Q: Which surface of the target does the binder cover?

A: The target is a CinA C-terminal domain-containing protein from Alphaproteobacteria. The binder, a nanobody, covers a largely hydrophobic patch where a helix lies beside a strand and a loop. Nothing here is measured: structures and binding outcomes alike are computed.

Q: Here are the sequences, each numbered sequentially, without an antibody scheme.

Target: MPGASAYFLGGAVVYTRDARRVLMDISDEGMKGFRSSSEPYAKLLAEQMRSRFNCDWGLSETGAAGPTGNRYGDAAGHSCMAVAGPAAEVITLETGGNDRLANMQVFAATALKLLLRKLSE

Starting binder: EVQLVESGGGLVRAGGSLRLSCAASLRNSGLRIQIYGWFRQDPGKEREFVAAILSNDGDTSYPDSVKGRFTISKDNARNAVYLQMNNLKPEDTAVYYCAVLVLDGGSGLLLAYWGQGTQVTVSS

This is the structural model for those sequences.
């Protein structure tokens, strides 16, 4: 099929429960010992997406959009994001807010800007 | 689900200019372009990043090799991206590929789509 390739395939920002469940089911055995909303988990997701879709770059985000924090003690507005590829980085963001939609927009924008920065390195 | 059509390539003398265009056709109303980009490739070499622009706020990224000479721009209403290439050098000769990173709101996946490429040749 013209117009599609593996170069950026596999970047994921998981915003729906159905998409998260599909990704988690694919790698259940590999997920033991990790907790969501953490830097190690973000890194694992980015690397697994890159590997599973055989692409040059992987992008992930995992966090607590709100209005409440998560069971791990993270506040609402907490998120971890990772880029895997020729250049790699993992970061943690704290928005300080509890508005779920606002946080999801900031999480998405932050993850995409991380990818954009790593592409130019 | 996404088709990309590039245009604007050709033969130009060193020091000249070209403007590349790329239009994306999104076949599903749940698809949203997050990043538009341009890459280039010579035969036998790895594909090189040239420029990218975020669809939402227009932040751009360029490698040092083209910074100051190339400008990426977008038109979200047309799902289109452009690359203005000025002061072209023989080393800019390559096949240039348009790319988009698209969020599928139904599945939550972020997928890359590529055009077929357009040849740019810069003669000395």
């Amino acid at each position: 099929m013209p117009g599609a390739s593996a170069y950026f395939l596999g970047g994921a920002v998981v915003y729906t429960r159905d998409a998260r469940r599909v990704l988690m089911d694919i790698s259940d055995e590999g997920m033991k010992g990790f907790r969501s909303s953490s830097e190690p988990y973000a890194k694992l997701l980015a690397e697994q997406m890159r590997s599973r879709f055989n692409c040059d770059w992987g992008l992930s985000e995992t966090g607590a959009a709100g209005p409440t924090g998560n069971r791990y003690g993270d506040a609402a507005g907490h998120s971890c994001m990772a880029v895997a590829g020729p250049a790699a980085e993992v970061i943690t963001l704290e928005t300080g807010g509890n508005d779920r939609l606002a946080n999801m927009q900031v999480f998405a924008a932050t993850a995409l800007k991380l990818l954009l920065r790593k592409l130019s390195e | 689900e996404v088709q990309l059509v590039e245009s604007g390539g050709g033969l130009v003398r060193a020091g000249g200019s070209l403007r590349l265009s790329c239009a994306a056709s999104l076949r599903n109303s749940g698809l949203r372009i997050q990043i538009y980009g341009w890459f280039r490739q010579d035969p036998g070499k790895e594909r090189e990043f040239v420029a990218a622009i975020l669809s939402n706020d227009g932040d751009t990224s360029y490698p040092d090799s083209v910074k100051g000479r190339f400008t990426i721009s977008k038109d979200n209403a047309r799902n289109a991206v452009y690359l203005q290439m000025n002061n072209l050098k023989p080393e800019d000769t390559a096949v240039y590929y348009c790319a988009v990173l698209v969020l599928d709101g139904g599945s939550g996946l972020l997928l890359a789509y590529w055009g077929q490429g357009t040849q740019v040749t810069v003669s000395s």

Each trial modifies the best design so far, the incumbent. Assuming the S61R, L110W, A112L variant were built, would it beat the starting binder?

A: Probably not; it is predicted to fall short. Originally, S61 in CDR2 hydrogen-bonds to the backbone of target L116. In CDR3, L110 pairs backbones with target G11, and A112 grazes target S5, F8 and L9. The variant cannot be placed reliably, so the cause is unclear.

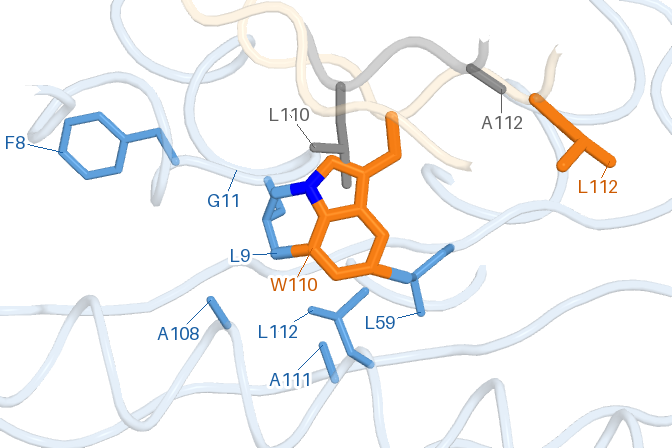
L110W and A112L with target F8, L9, G11 and L112; old side chains are gray, new ones orange and target residues blue. Only one of the repeated predictions is pictured each time, with dashes for its possible hydrogen bonds; the description keeps to bonds found in a majority of the models.

Q: Were the binder to carry A52T and G105P, how would it fare?

A: Likely far worse than the incumbent. A52 in CDR2 brushes target L116, while G105 in CDR3 has no lasting contact. Threonine might crowd its neighbors, or proline restrict the loop, but there is no dependable pose to check.

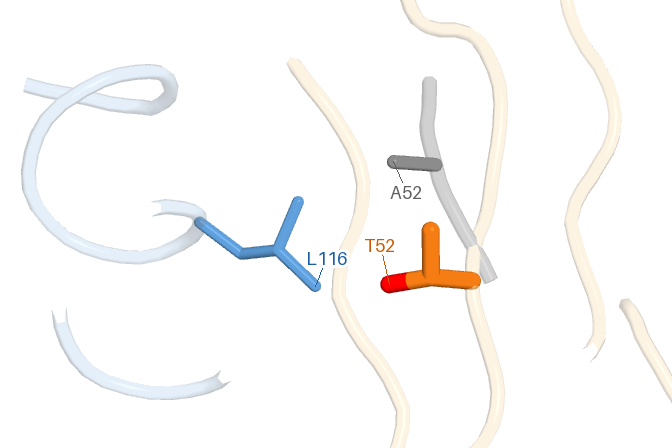
A52T with target L116.

Q: How do A52F and T60L change binding?

A: They are predicted to erode it severely. Both lie in CDR2, where T60 has no steady partner. A phenyl ring may be too large for the alanine's spot beside target L116, though the new contacts are unresolved.

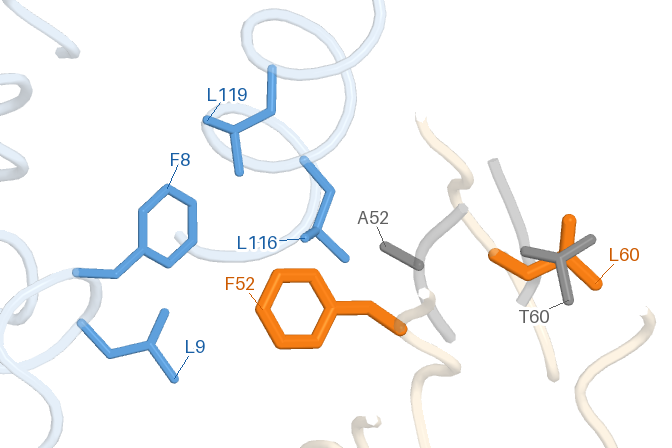
A52F and T60L with target F8, L9, L116 and L119.

Q: Would a variant with N56L, D57Y and A112L beat the incumbent?

A: Probably not; weaker binding is expected. In CDR2, D57 trades its salt bridge with target K113 for tyrosine packing against target A109. Neither new leucine finds a stable contact. The binder shifts, and its framework residues F39 and W114 come off target F8, so the cost may be spread across the interface.

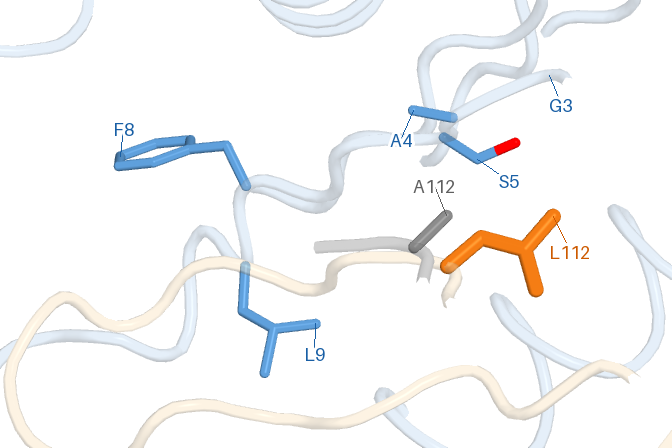
A112L with target S5, F8 and L9.

Q: How would the binder fare with S61R, G105P and A112N?

A: Likely worse. Binder R61 still lies against target L116 but lacks serine's hydrogen bond, N112 meets target L9, and P105 stays unengaged. The pose moves, breaking the salt bridge from CDR2's D59 to target K113. The lost polar contacts may outweigh the added packing.

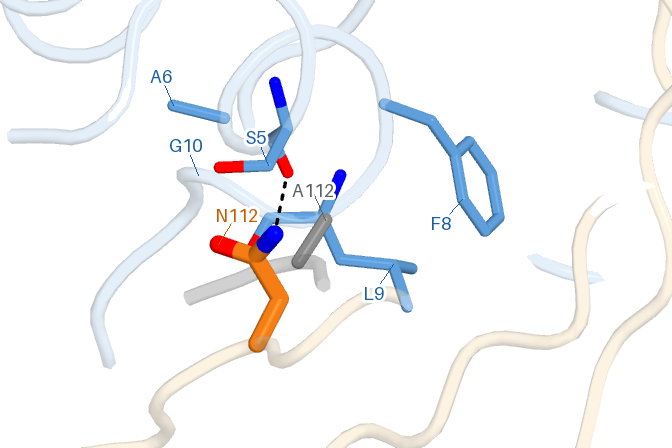
A112N with target S5, F8 and L9.

Q: What do L101Y and A112L do to binding?

A: They weaken it in the prediction. L101 in CDR3 rests against target F8. Tyrosine brings bulk and a hydroxyl that may suit this greasy spot poorly, but the variant's placement is uncertain.

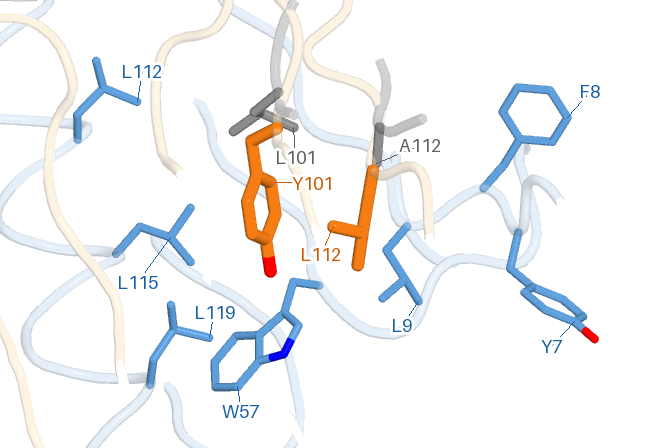
L101Y and A112L with target F8, L9, L112 and L115.

Q: If built, would S61L with Y113H outdo the incumbent?

A: Probably not; it is modelled as weaker. Leucine cannot supply serine's side-chain hydrogen bond to target L116, and Y113 in CDR3 only skims target A4. That points tentatively to S61L, without a trustworthy structure to confirm it.

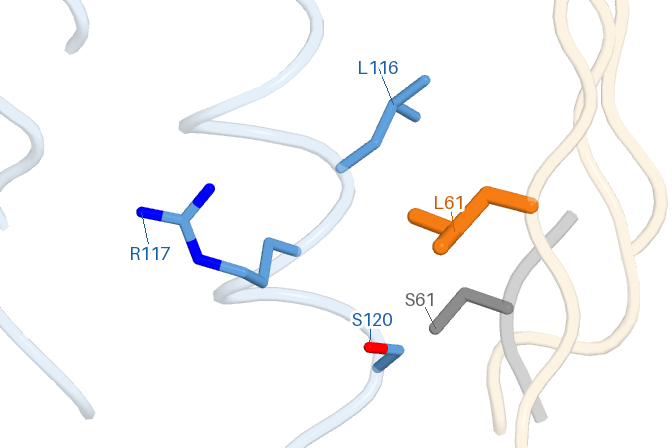
S61L with target L116, R117 and S120.

Q: Were it to carry D57Y, D59W and A112F, how would it compare?

A: Likely much worse. Both binder aspartates form salt bridges with target K113, and aromatic rings cannot replace their charge. That is a plausible cause, although no clear pose emerges and A112F may contribute.

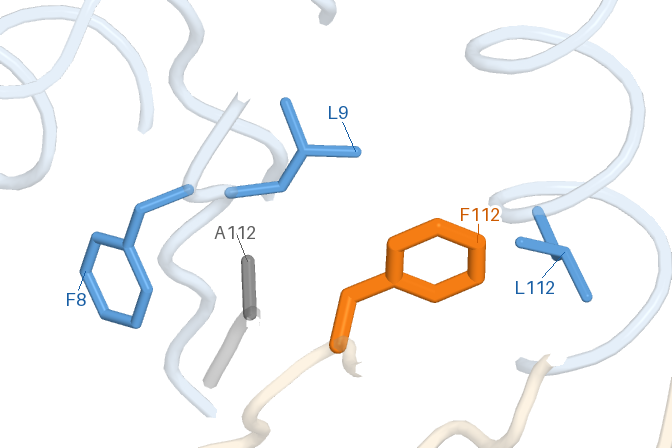
A112F with target F8, L9 and L112.

Q: How do T60H and L110Q affect binding?

A: They are predicted to leave it about as is, so the incumbent stays. In a shifted pose, binder H60 grazes target L116, while Q110 loses the backbone pairing with target G11 and only brushes target F8 and L112. The contacts do not explain why that loss is tolerated.

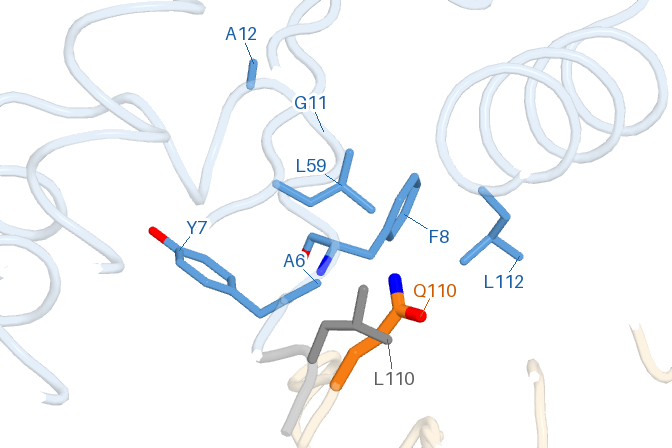
L110Q with target F8, G11 and L112.

Q: Would an S61L, L101Y, S107V variant come out ahead?

A: Probably not; it is expected to fall behind. The substitutions alter the binder's partners for target L116 and F8, plus CDR3's S107, which has no regular contact. With no reliable pose, their effects cannot be separated.

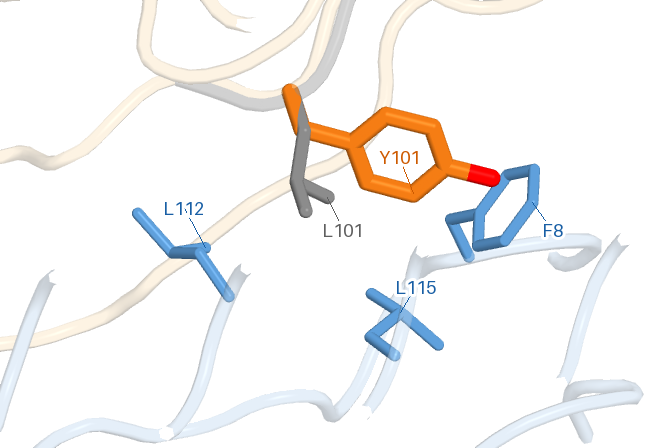
L101Y, laid onto the incumbent's pose, with target F8, L112 and L115.

Q: How would it fare with Q34V, A52V and G108V?

A: Likely far worse. In the incumbent, Q34 of CDR1 leans on target L112, and G108 of CDR3 just reaches target V13. The new arrangement is unresolved, but threonine, phenylalanine and valine at binder position 52 all accompany large predicted losses, suggesting little room there.

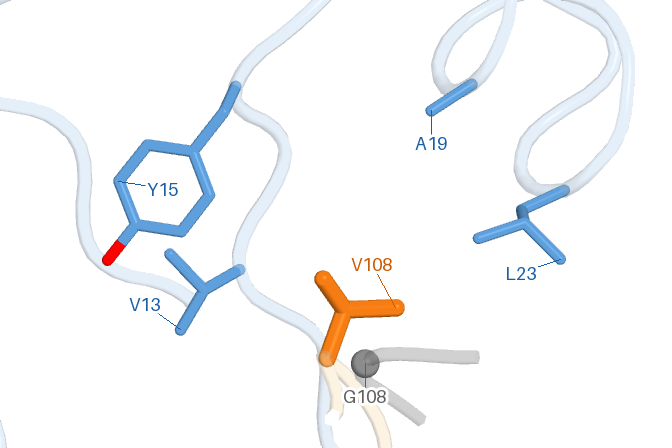
G108V with target V13, Y15, A19 and L23.

Q: What is the effect of just Q34W and G108V?

A: Predicted binding declines. Tryptophan may be too bulky beside target L112, or branched valine may constrain CDR3 near target V13. Neither idea can be checked, because the variant has no well-defined position.

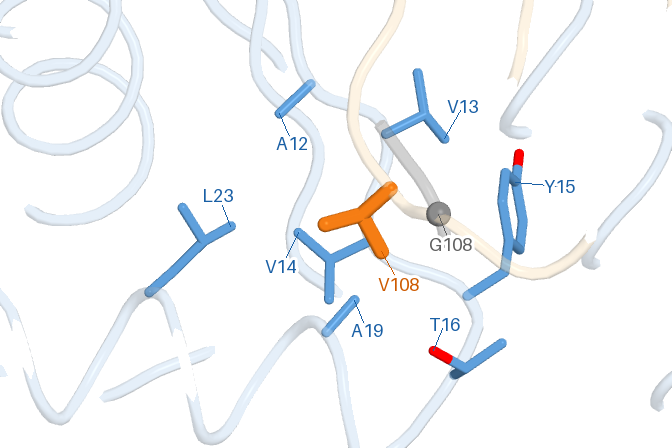
G108V, laid onto the incumbent's pose, with target A12, V13 and V14.

Q: Assuming L101Y with G108D were built, would it beat the incumbent?

A: Probably not; it is predicted to fall far short, with no convincing pose. Aspartate puts a charge near hydrophobic target V13. L101Y also loses with each set of companions, which suggests that leucine better suits the spot by target F8.

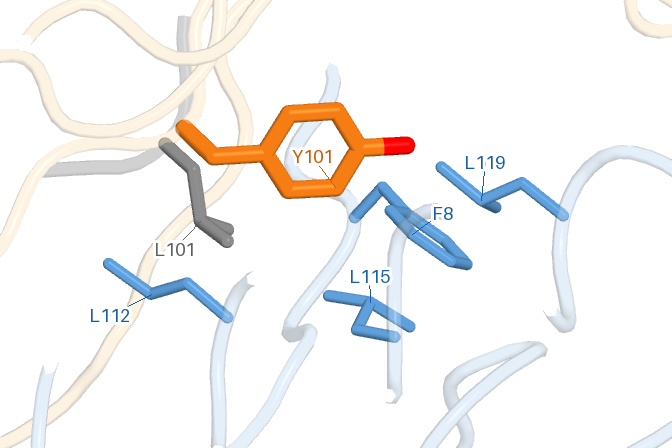
L101Y with target F8, L112, L115 and L119.

Q: Were the binder to carry L54E and L110A, how would it do?

A: Likely worse. L54 in CDR2 nestles among target L112, K113 and L116; glutamate forms a salt bridge with K113 and keeps L116 but loses L112. Binder A110 retains the backbone bond to target G11 without the packing. As the pose shifts, binder S61 also leaves target L116. The new charge pair apparently cannot repay these losses.

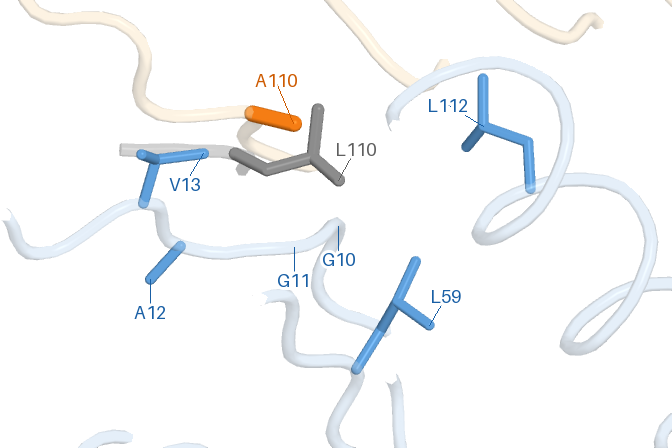
L110A with target G11, V13, L59 and L112.

Q: How do I35L and L110Y change binding?

A: They are predicted to boost it, and this variant becomes the incumbent. Binder Y110 keeps the backbone bond and packing at target G11 and extends to target V13 and L112. The pose adjusts, and CDR1's position 35 gives up target L112 for light contact with L115 and L116. The ring's wider coverage of hydrophobic surface may explain the gain, though neither substitution is tested alone.

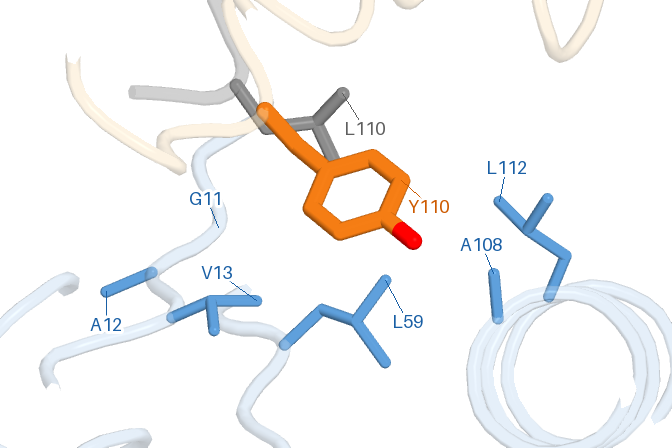
L110Y with target G11, V13, L59 and L112.

Q: Would adding N56F and G108R beat that incumbent?

A: Most likely yes, by the prediction, and both carry forward. Binder N56 has no steady contact, whereas F56 lies against A109 and K113 on the target helix. The pose shifts, and binder D59 gains packing with target L116. Binder G108, which in the incumbent pairs backbones with target V13, gives way to an arginine that only brushes target G11, A12, V14 and M104. The helix packing seems the likelier benefit, but the two changes are not separated.

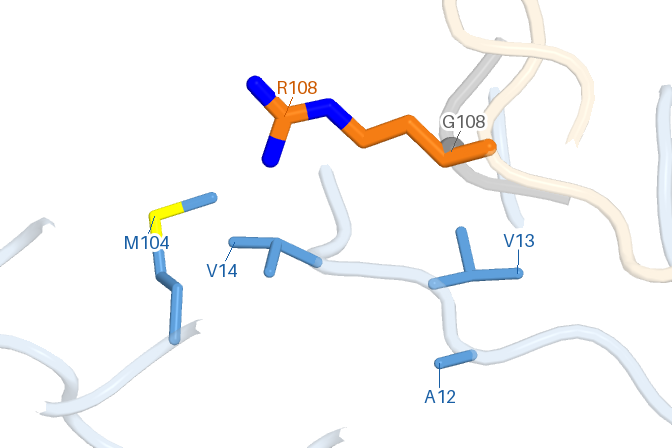
G108R with target A12, V13, V14 and M104.

Q: With T60W, L111I and A112S added, how would it fare?

A: Likely better, and all three are kept. Binder A112 rests on target F8 in the incumbent; S112 hydrogen-bonds to the backbone of target F8 and L9, and also pairs backbones and packs with L9. Next door in CDR3, position 111 goes from grazing target L9 to packing against Y7. Binder W60, like the threonine, only skims target L116, and framework R47 gains a salt bridge with target D56. A small hydroxyl plausibly suits the exposed target backbone, though the credit belongs to the group.

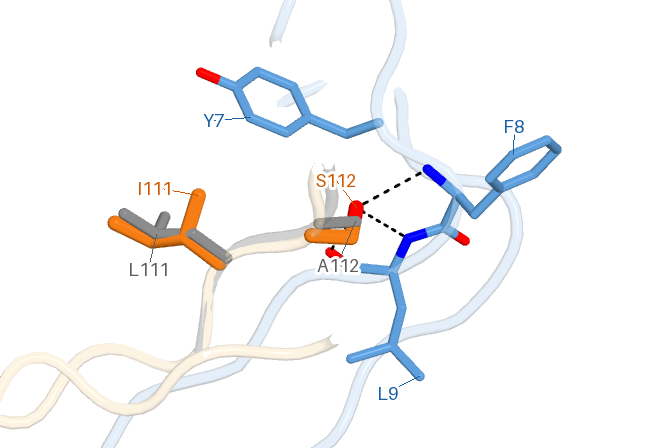
A112S and L111I with target Y7, F8 and L9.

Q: Which design is best overall?

A: The one carrying I35L, N56F, T60W, G108R, L110Y, L111I and A112S. It is predicted to bind far better than the start, with a confidently modelled interface in which binder R108 pairs backbones with target V13.

Final binder: EVQLVESGGGLVRAGGSLRLSCAASLRNSGLRIQLYGWFRQDPGKEREFVAAILSFDGDWSYPDSVKGRFTISKDNARNAVYLQMNNLKPEDTAVYYCAVLVLDGGSRLYISYWGQGTQVTVSS

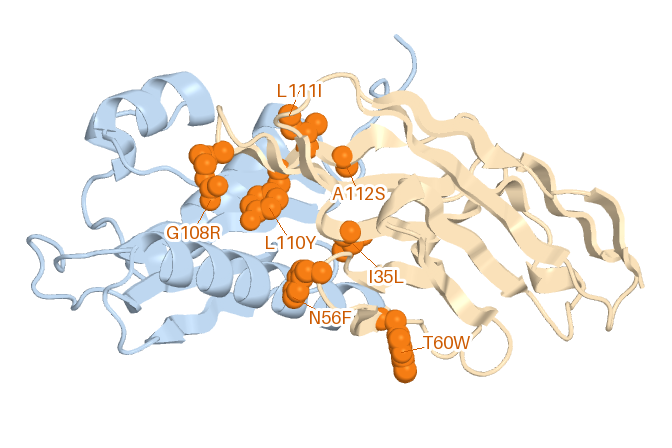
The final complex, with the target pale blue, the binder pale orange and side chains that differ from the start as orange spheres.

Q: What does this target want from a binder?

A: The predictions favor a CDR3 that runs along the target strand, with binder positions 108, 110 and 112 bonding to the backbone of target V13, G11 and L9. The favored combination has tyrosine at 110 to cover hydrophobic surface, isoleucine at 111 against target Y7, and a small hydrogen-bond donor, serine, at 112. Framework aromatics F39 and W114 hold target F8.

On the target helix, the predictions favor hydrophobic side chains at binder positions 54 and 56, aspartates at 57 and 59 for target K113, and serine at 61 for the backbone of target L116.

They disfavor variants that enlarge binder A52, replace S61, remove those aspartates, or put glutamate at 54, tyrosine at 101, valine or aspartate at 108, or anything tried that is larger than serine at 112. Because the substitutions always come in groups, each single-position preference remains an inference.